The target is a putative oxidoreductase from Alphaproteobacteria.

Target sequence: MQLDGKTALIAGASEGVGRETALLFAAAGSTVIAVSRSANALEKLAAETDGLIRSIPGDLTDGGFVDHLSKEAGDVDILVNSAGRTAHAPFLESDPDMWRDAWELNVNALLRLSQAVARGMVERRRGHIINISSVLARQVYPLTMVYAATKHATAAITRGMRIELAEYGVRVTEIAPGLLDTGLMAQAVHPEVVAAYAKRKGKRLAAKEVATAILYAASTDPGTAPELIALNPHNQI

Starting minibinder sequence: MAILDVKNFEMLIKLFEADLKEGFSGIIEIFLEDDGSYEVHIREYDEDFLRALRRFAKENGLNIAIKKN

The predicted pose of the binder on its target:
Amino acid sequence: MQLDGKTALIAGASEGVGRETALLFAAAGSTVIAVSRSANALEKLAAETDGLIRSIPGDLTDGGFVDHLSKEAGDVDILVNSAGRTAHAPFLESDPDMWRDAWELNVNALLRLSQAVARGMVERRRGHIINISSVLARQVYPLTMVYAATKHATAAITRGMRIELAEYGVRVTEIAPGLLDTGLMAQAVHPEVVAAYAKRKGKRLAAKEVATAILYAASTDPGTAPELIALNPHNQI
Amino acid sequence: MAILDVKNFEMLIKLFEADLKEGFSGIIEIFLEDDGSYEVHIREYDEDFLRALRRFAKENGLNIAIKKN
Repeated sequence: MQLDGKTALIAGASEGVGRETALLFAAAGSTVIAVSRSANALEKLAAETDGLIRSIPGDLTDGGFVDHLSKEAGDVDILVNSAGRTAHAPFLESDPDMWRDAWELNVNALLRLSQAVARGMVERRRGHIINISSVLARQVYPLTMVYAATKHATAAITRGMRIELAEYGVRVTEIAPGLLDTGLMAQAVHPEVVAAYAKRKGKRLAAKEVATAILYAASTDPGTAPELIALNPHNQI
Repeated sequence: MAILDVKNFEMLIKLFEADLKEGFSGIIEIFLEDDGSYEVHIREYDEDFLRALRRFAKENGLNIAIKKN
């Protein structure tokens, strides 16, 4: 899988799927613009490569930062929207501030960055937007209501982008992963969520498996890009 | 639809590369099994694609099943 001469912008690049995607894209010959709030994690990521990864730290929910980022990025061939956060809790004990924060990052920030980057793609009549959703874009489990709502919105938005941007030769792909081996303990979570996570049995997805599917999608010919790739642990239920 | 049993992650990468070489982006769903293998669901588009996929399966000792919708 080769991306020689491509420039990719990866939102949420400091950990998990976004981090592994940045490393795989650089190894495939892409210039990578790695974006997250963690300047330290981005510096570590850039140090693992021979100058193919550029780090741009900032808050994707800040419109001024998104405007700056789109100018600094220049011509972007591939946009990977991997930034997100959970808001898992029992509904009656959930925090409305966490609902707002999840919507701002998972939905609004994705829209704003995609709009800013897509203007250039449309003008050049080429590009690829890859949005990381979840199996929770089509399912809702106990404790997952707000996160699942944001991922349902992501799936609808991704379909809308695909419909509207197709006439300009801009491809749009959804990657919908199931339960990952990462992320849950990196965010403060309600005790019932921790207990439910601990009861889950079977093999979990590694971030590298998801990132490899993203690299596969990014490597397809312009006329043949997949619309959706779902990855699930088979015995999750 | 074609369903392919993929032994491990190294073989999954080979499948991705083989699919890219043939110019068909048919991979639509990947199930991770408890033993570290994968069940891969592939949309076949035409006879040339199905022939190439069967060749890949034979060359790598993989099982393939064809399901009609």

All structures and binding outcomes below were predicted computationally, and none has been measured.

## Design 1

The binder with F9I/E17F/I28V/E29D was predicted to fall far short of the parent sequence, here the starting minibinder. Originally, F9 in the first helix lay against target K208, E209 and T212, while I28 and E29 in the second strand met target A230. The variant could not be placed reliably on the target, and no single swap could be blamed.

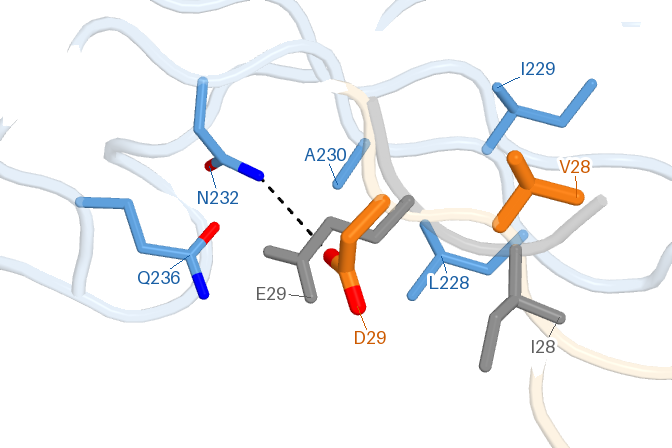
I28V and E29D near target L228, I229, A230 and N232, with old side chains gray, new ones orange and target residues blue. The close-ups each come from a single predicted structure, whose polar contacts are dashed; the discussion ignores those that don't recur across predictions.

## Design 2

I27E yielded a tighter predicted binder and was carried forward. I27, in the second strand, had rested on target Y216, whereas E27 lay against target L228, close to the like charge of target E227. Binder G26 gained backbone hydrogen bonding with E227, and binder D19 lost hold of Y216. The benefit probably came from a repositioned strand, since the new charge pairing itself looked unfavorable.

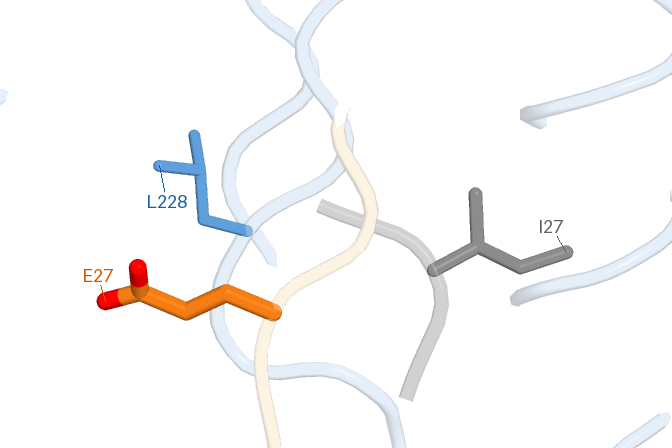
I27E beside target L228, with the old binder laid onto the new pose.

## Design 3

With I13V/G23I/I30T/L32Y swapped in, the binder ended up much weaker in the prediction, with no dependable pose. I13 and G23 had only grazed the target, but I30 and L32 had paired with its backbone and set their side chains against target L231 and K203/L205, respectively. Polar or bulkier replacements may have unsettled that strand, though neither was tested alone.

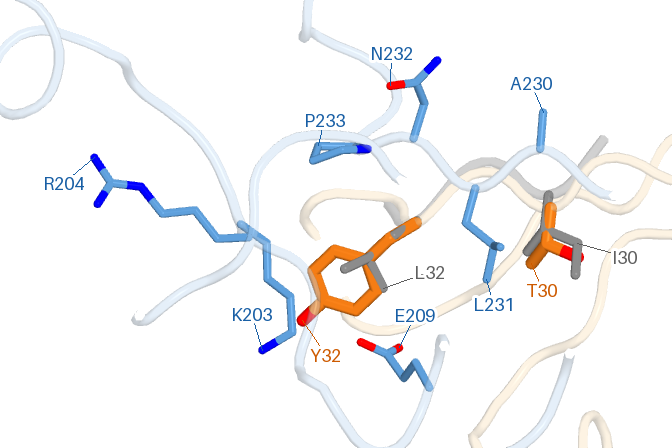
L32Y and I30T near target K203, R204, E209 and A230–P233, with the variant laid onto the earlier pose.

## Design 4

With F31Y introduced, predicted affinity held about steady, and the parent sequence was kept. The strand residue F31 touched target H234, and Y31 touched both H234 and N232. Tyrosine preserved the ring, and its hydroxyl apparently added little.

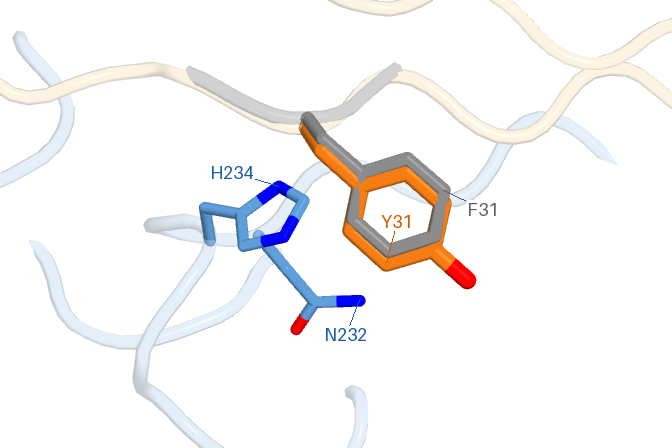
F31Y beside target N232 and H234.

## Design 5

Predicted binding after D19N was stronger, so this became the parent sequence. D19, in the first helix, had no consistent target contact, while N19 made a backbone-mediated hydrogen bond to target Y216. Neighboring binder L20 gained contact with target M1, Y216 and S219. Replacing the acid with a neutral amide may have helped the helix settle against this patch.

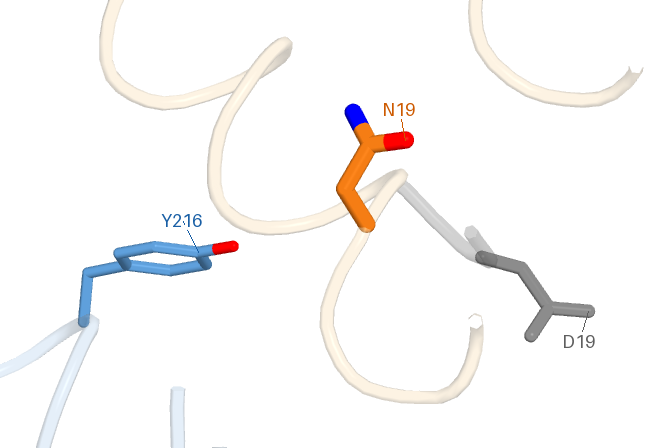
D19N beside target Y216, with the old binder laid onto the new pose.

## Design 6

The F9W variant was predicted to engage the target less strongly than the parent sequence did and was dropped. W9 kept the contacts with target E209 and T212 but lost K208. The larger indole probably fitted this helical surface less well than the phenyl ring.

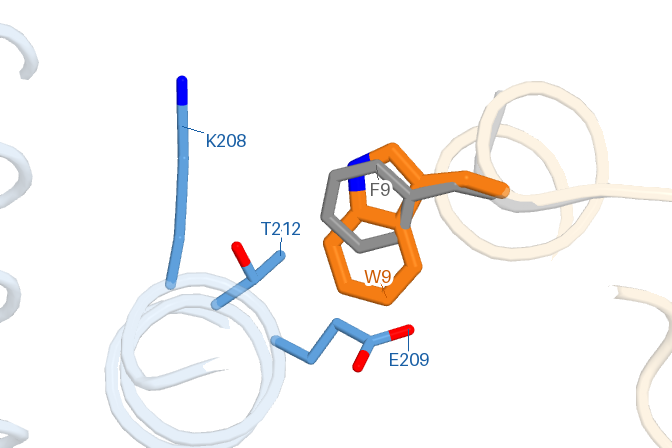
F9W beside target K208, E209 and T212.

## Design 7

The binder with K21H/E27D/I28T/Y38F underperformed the parent sequence by a wide predicted margin. H21 gained a hydrogen bond to target D221, and D27 behaved much like E27. T28 retained its backbone pairing but lost isoleucine's contacts with target Y216 and I229, while F38 lacked the hydroxyl that had bonded to target E209. Either loss could have contributed.

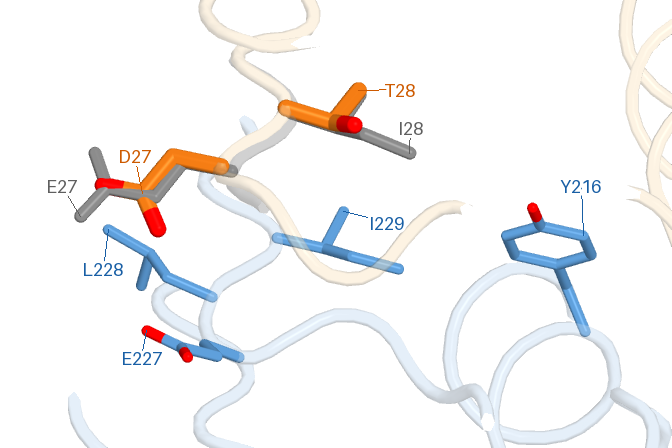
I28T and E27D near target Y216, E227, L228 and I229.

## Design 8

F9T/S25K/E33Q/G36W yielded a far looser predicted binder. T9 hydrogen-bonded to target E209 but gave up the ring's contacts with K208 and T212. K25 and W36 reached target G223 and K203, respectively, and Q33 stayed peripheral. Binder N19 and L20 also lost hydrogen bonds to the target, suggesting a disturbance along the first helix that could not be traced to one swap.

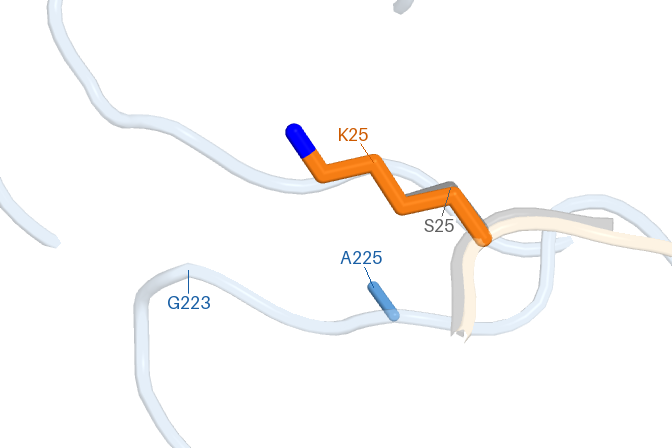
S25K near target G223 and A225.

## Design 9

With N19E/L20K/E33W/D34A swapped in, the binder was expected to be much weaker. E19 lost the hydrogen bond to target Y216, and K20 gave up leucine's contacts with target M1, S219 and T220. W33 reached target H234 and Q236, but A34 lost the aspartate's hydrogen bonds to K203 and H234. New charges on the helix face were a plausible cause, though not an isolated one.

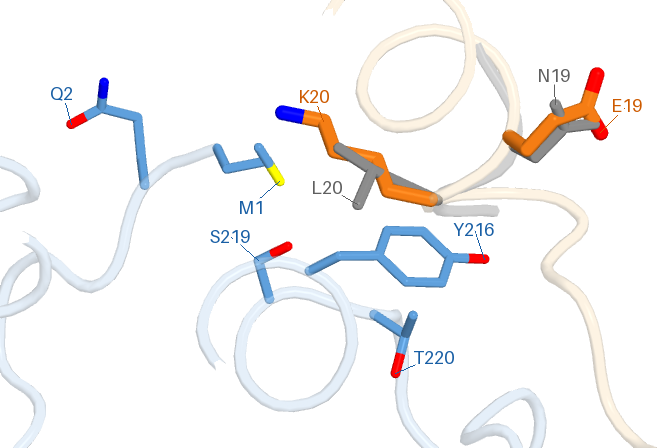
L20K and N19E near target M1, Q2, Y216, S219 and T220.

## Design 10

With A18F/L20I/E44K/A65E introduced, predicted affinity rose, and all four swaps were carried forward. In a binder loop, E44 had sat near the like charge of target E227, and K44 now formed a salt bridge with it. I20 kept leucine's contacts with target M1, Y216, S219 and T220, while positions 18 and 65 remained off the interface. Charge complementarity was an appealing explanation, but this design alone could not establish it.

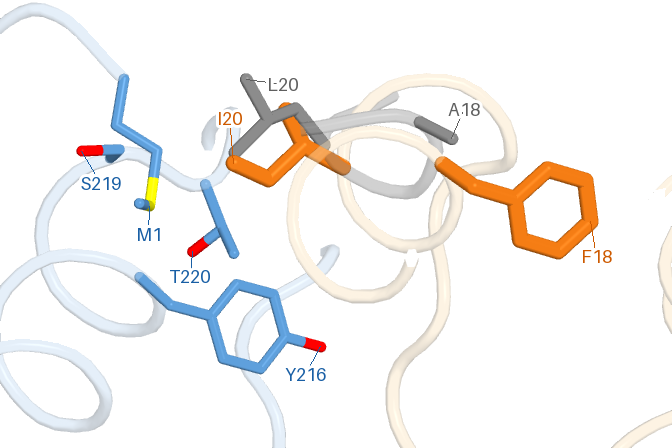
L20I and A18F, shown with target M1, Y216, S219 and T220.

## Design 11

Predicted binding after D34R was about the same, so D34 stayed. The loop aspartate had hydrogen-bonded to the backbone of target K203. Arginine bonded instead to target H234 and Q236, apparently trading one polar arrangement for a comparable one.

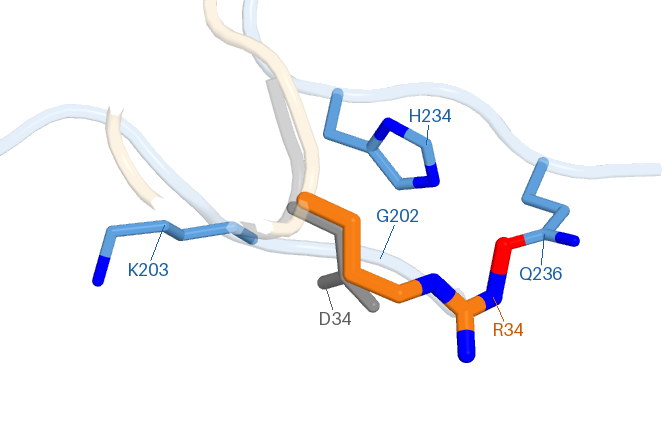
D34R near target G202, K203, H234 and Q236.

## Design 12

The F24R variant engaged the target far less strongly than the parent sequence did, according to the prediction. F24, in a binder loop, had only brushed target Y216 and T224–P226, and R24 made no lasting contact. Binder N19 and E29 lost hydrogen bonds to target Y216 and N232, respectively. F24's light contacts did not explain so large a drop, so the ring may have supported the binder's local shape.

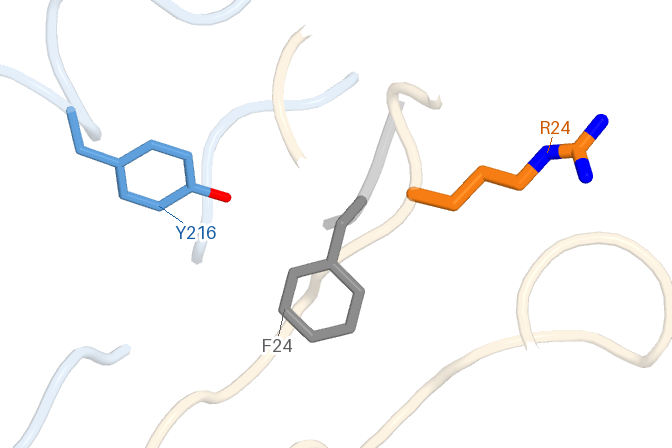
F24R near target Y216.

## Design 13

The binder with N19I was predicted to underperform the parent sequence and was set aside. I19 still leaned on target Y216 but could not reproduce the amide's hydrogen bond, and binder I20 lost contact with target T220. Together with D19N, this suggested that a neutral polar group suited the position.

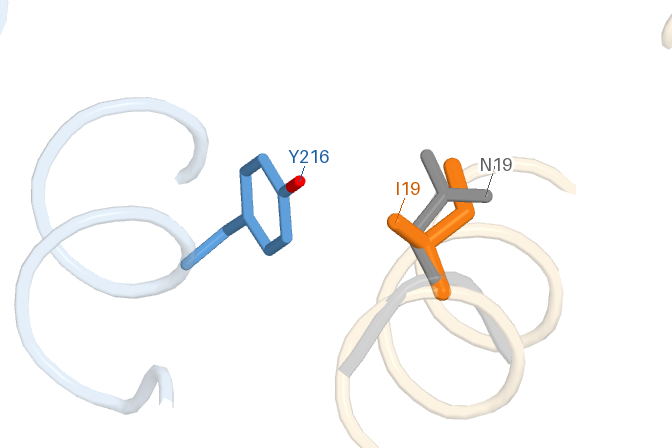
N19I beside target Y216.

## Design 14

K44E yielded a looser predicted binder, so K44 was retained. Restoring glutamate removed the salt bridge to target E227 and left position 44 without a stable contact. This single reversal supported the inference that lysine had contributed to the gain in design 10.

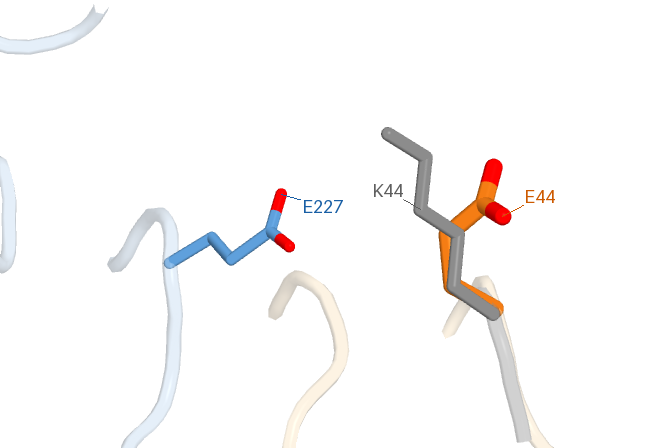
K44E near target E227.

## Design 15

With F24V swapped in, the binder ended up weaker in the prediction. V24 only skimmed target Y216 and T224, and binder N19 and E29 lost the same hydrogen bonds as with F24R. Valine cost less than arginine had, suggesting that hydrophobic character helped here but did not replace the ring's size and shape.

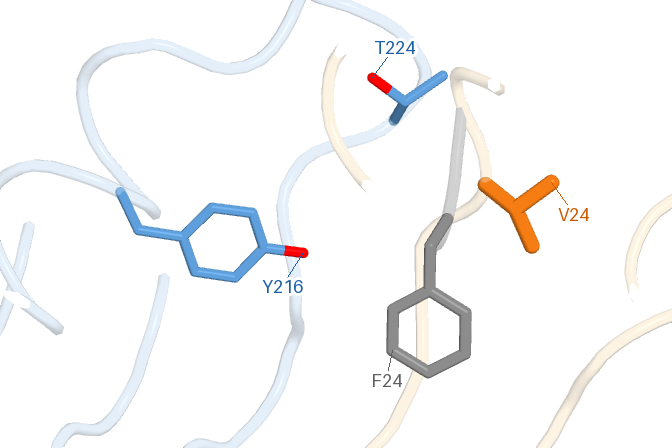
F24V near target Y216 and T224.

## Design 16

With F16V introduced, predicted affinity fell sharply. F16, in the first helix, had spanned target T212, A213 and Y216, whereas V16 reached only Y216. Binder F9 and I20 also lost contact with target E209 and M1, respectively. The smaller side chain probably left a gap that loosened the helix's fit.

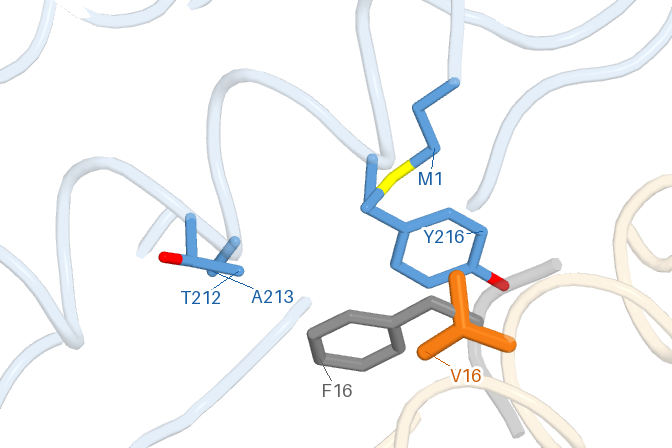
F16V near target M1, T212, A213 and Y216.

## Final design and target preferences

Design 10 was the best overall, with a confidently modelled interface and far stronger predicted binding than the start. It carried A18F/D19N/L20I/I27E/E44K/A65E.

Final sequence: MAILDVKNFEMLIKLFEFNIKEGFSGEIEIFLEDDGSYEVHIRKYDEDFLRALRRFAKENGLNIEIKKN

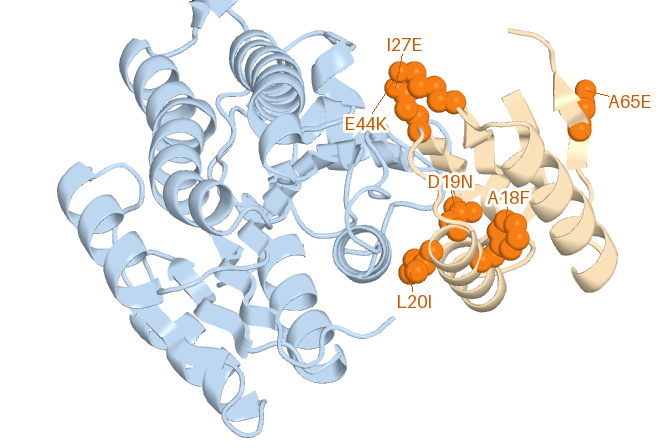
The final complex, with the target pale blue, the binder pale orange and side chains that differ from the start as orange spheres.

The predictions favored a binder helix laid against target E209–T220, with phenylalanine at binder positions 9 and 16, a neutral amide at 19 to bond with target Y216, and leucine or isoleucine at 20. They also favored phenylalanine at loop position 24, despite its slight direct contact.

Alongside the helix, binder residues 26–32 paired backbone to backbone with target E227–H234. Glutamate was preferred to isoleucine at 27, and lysine at 44 complemented target E227. Hydrophobic I28, I30 and L32 and the bond from Y38 to target E209 looked worth keeping, although these were changed only in groups. Position 31 tolerated tyrosine, and 34 tolerated arginine.

The predictions argued against enlarging F9, shrinking F16 or F24, putting arginine at 24, and placing an acid or isoleucine at 19 or an acid at 44.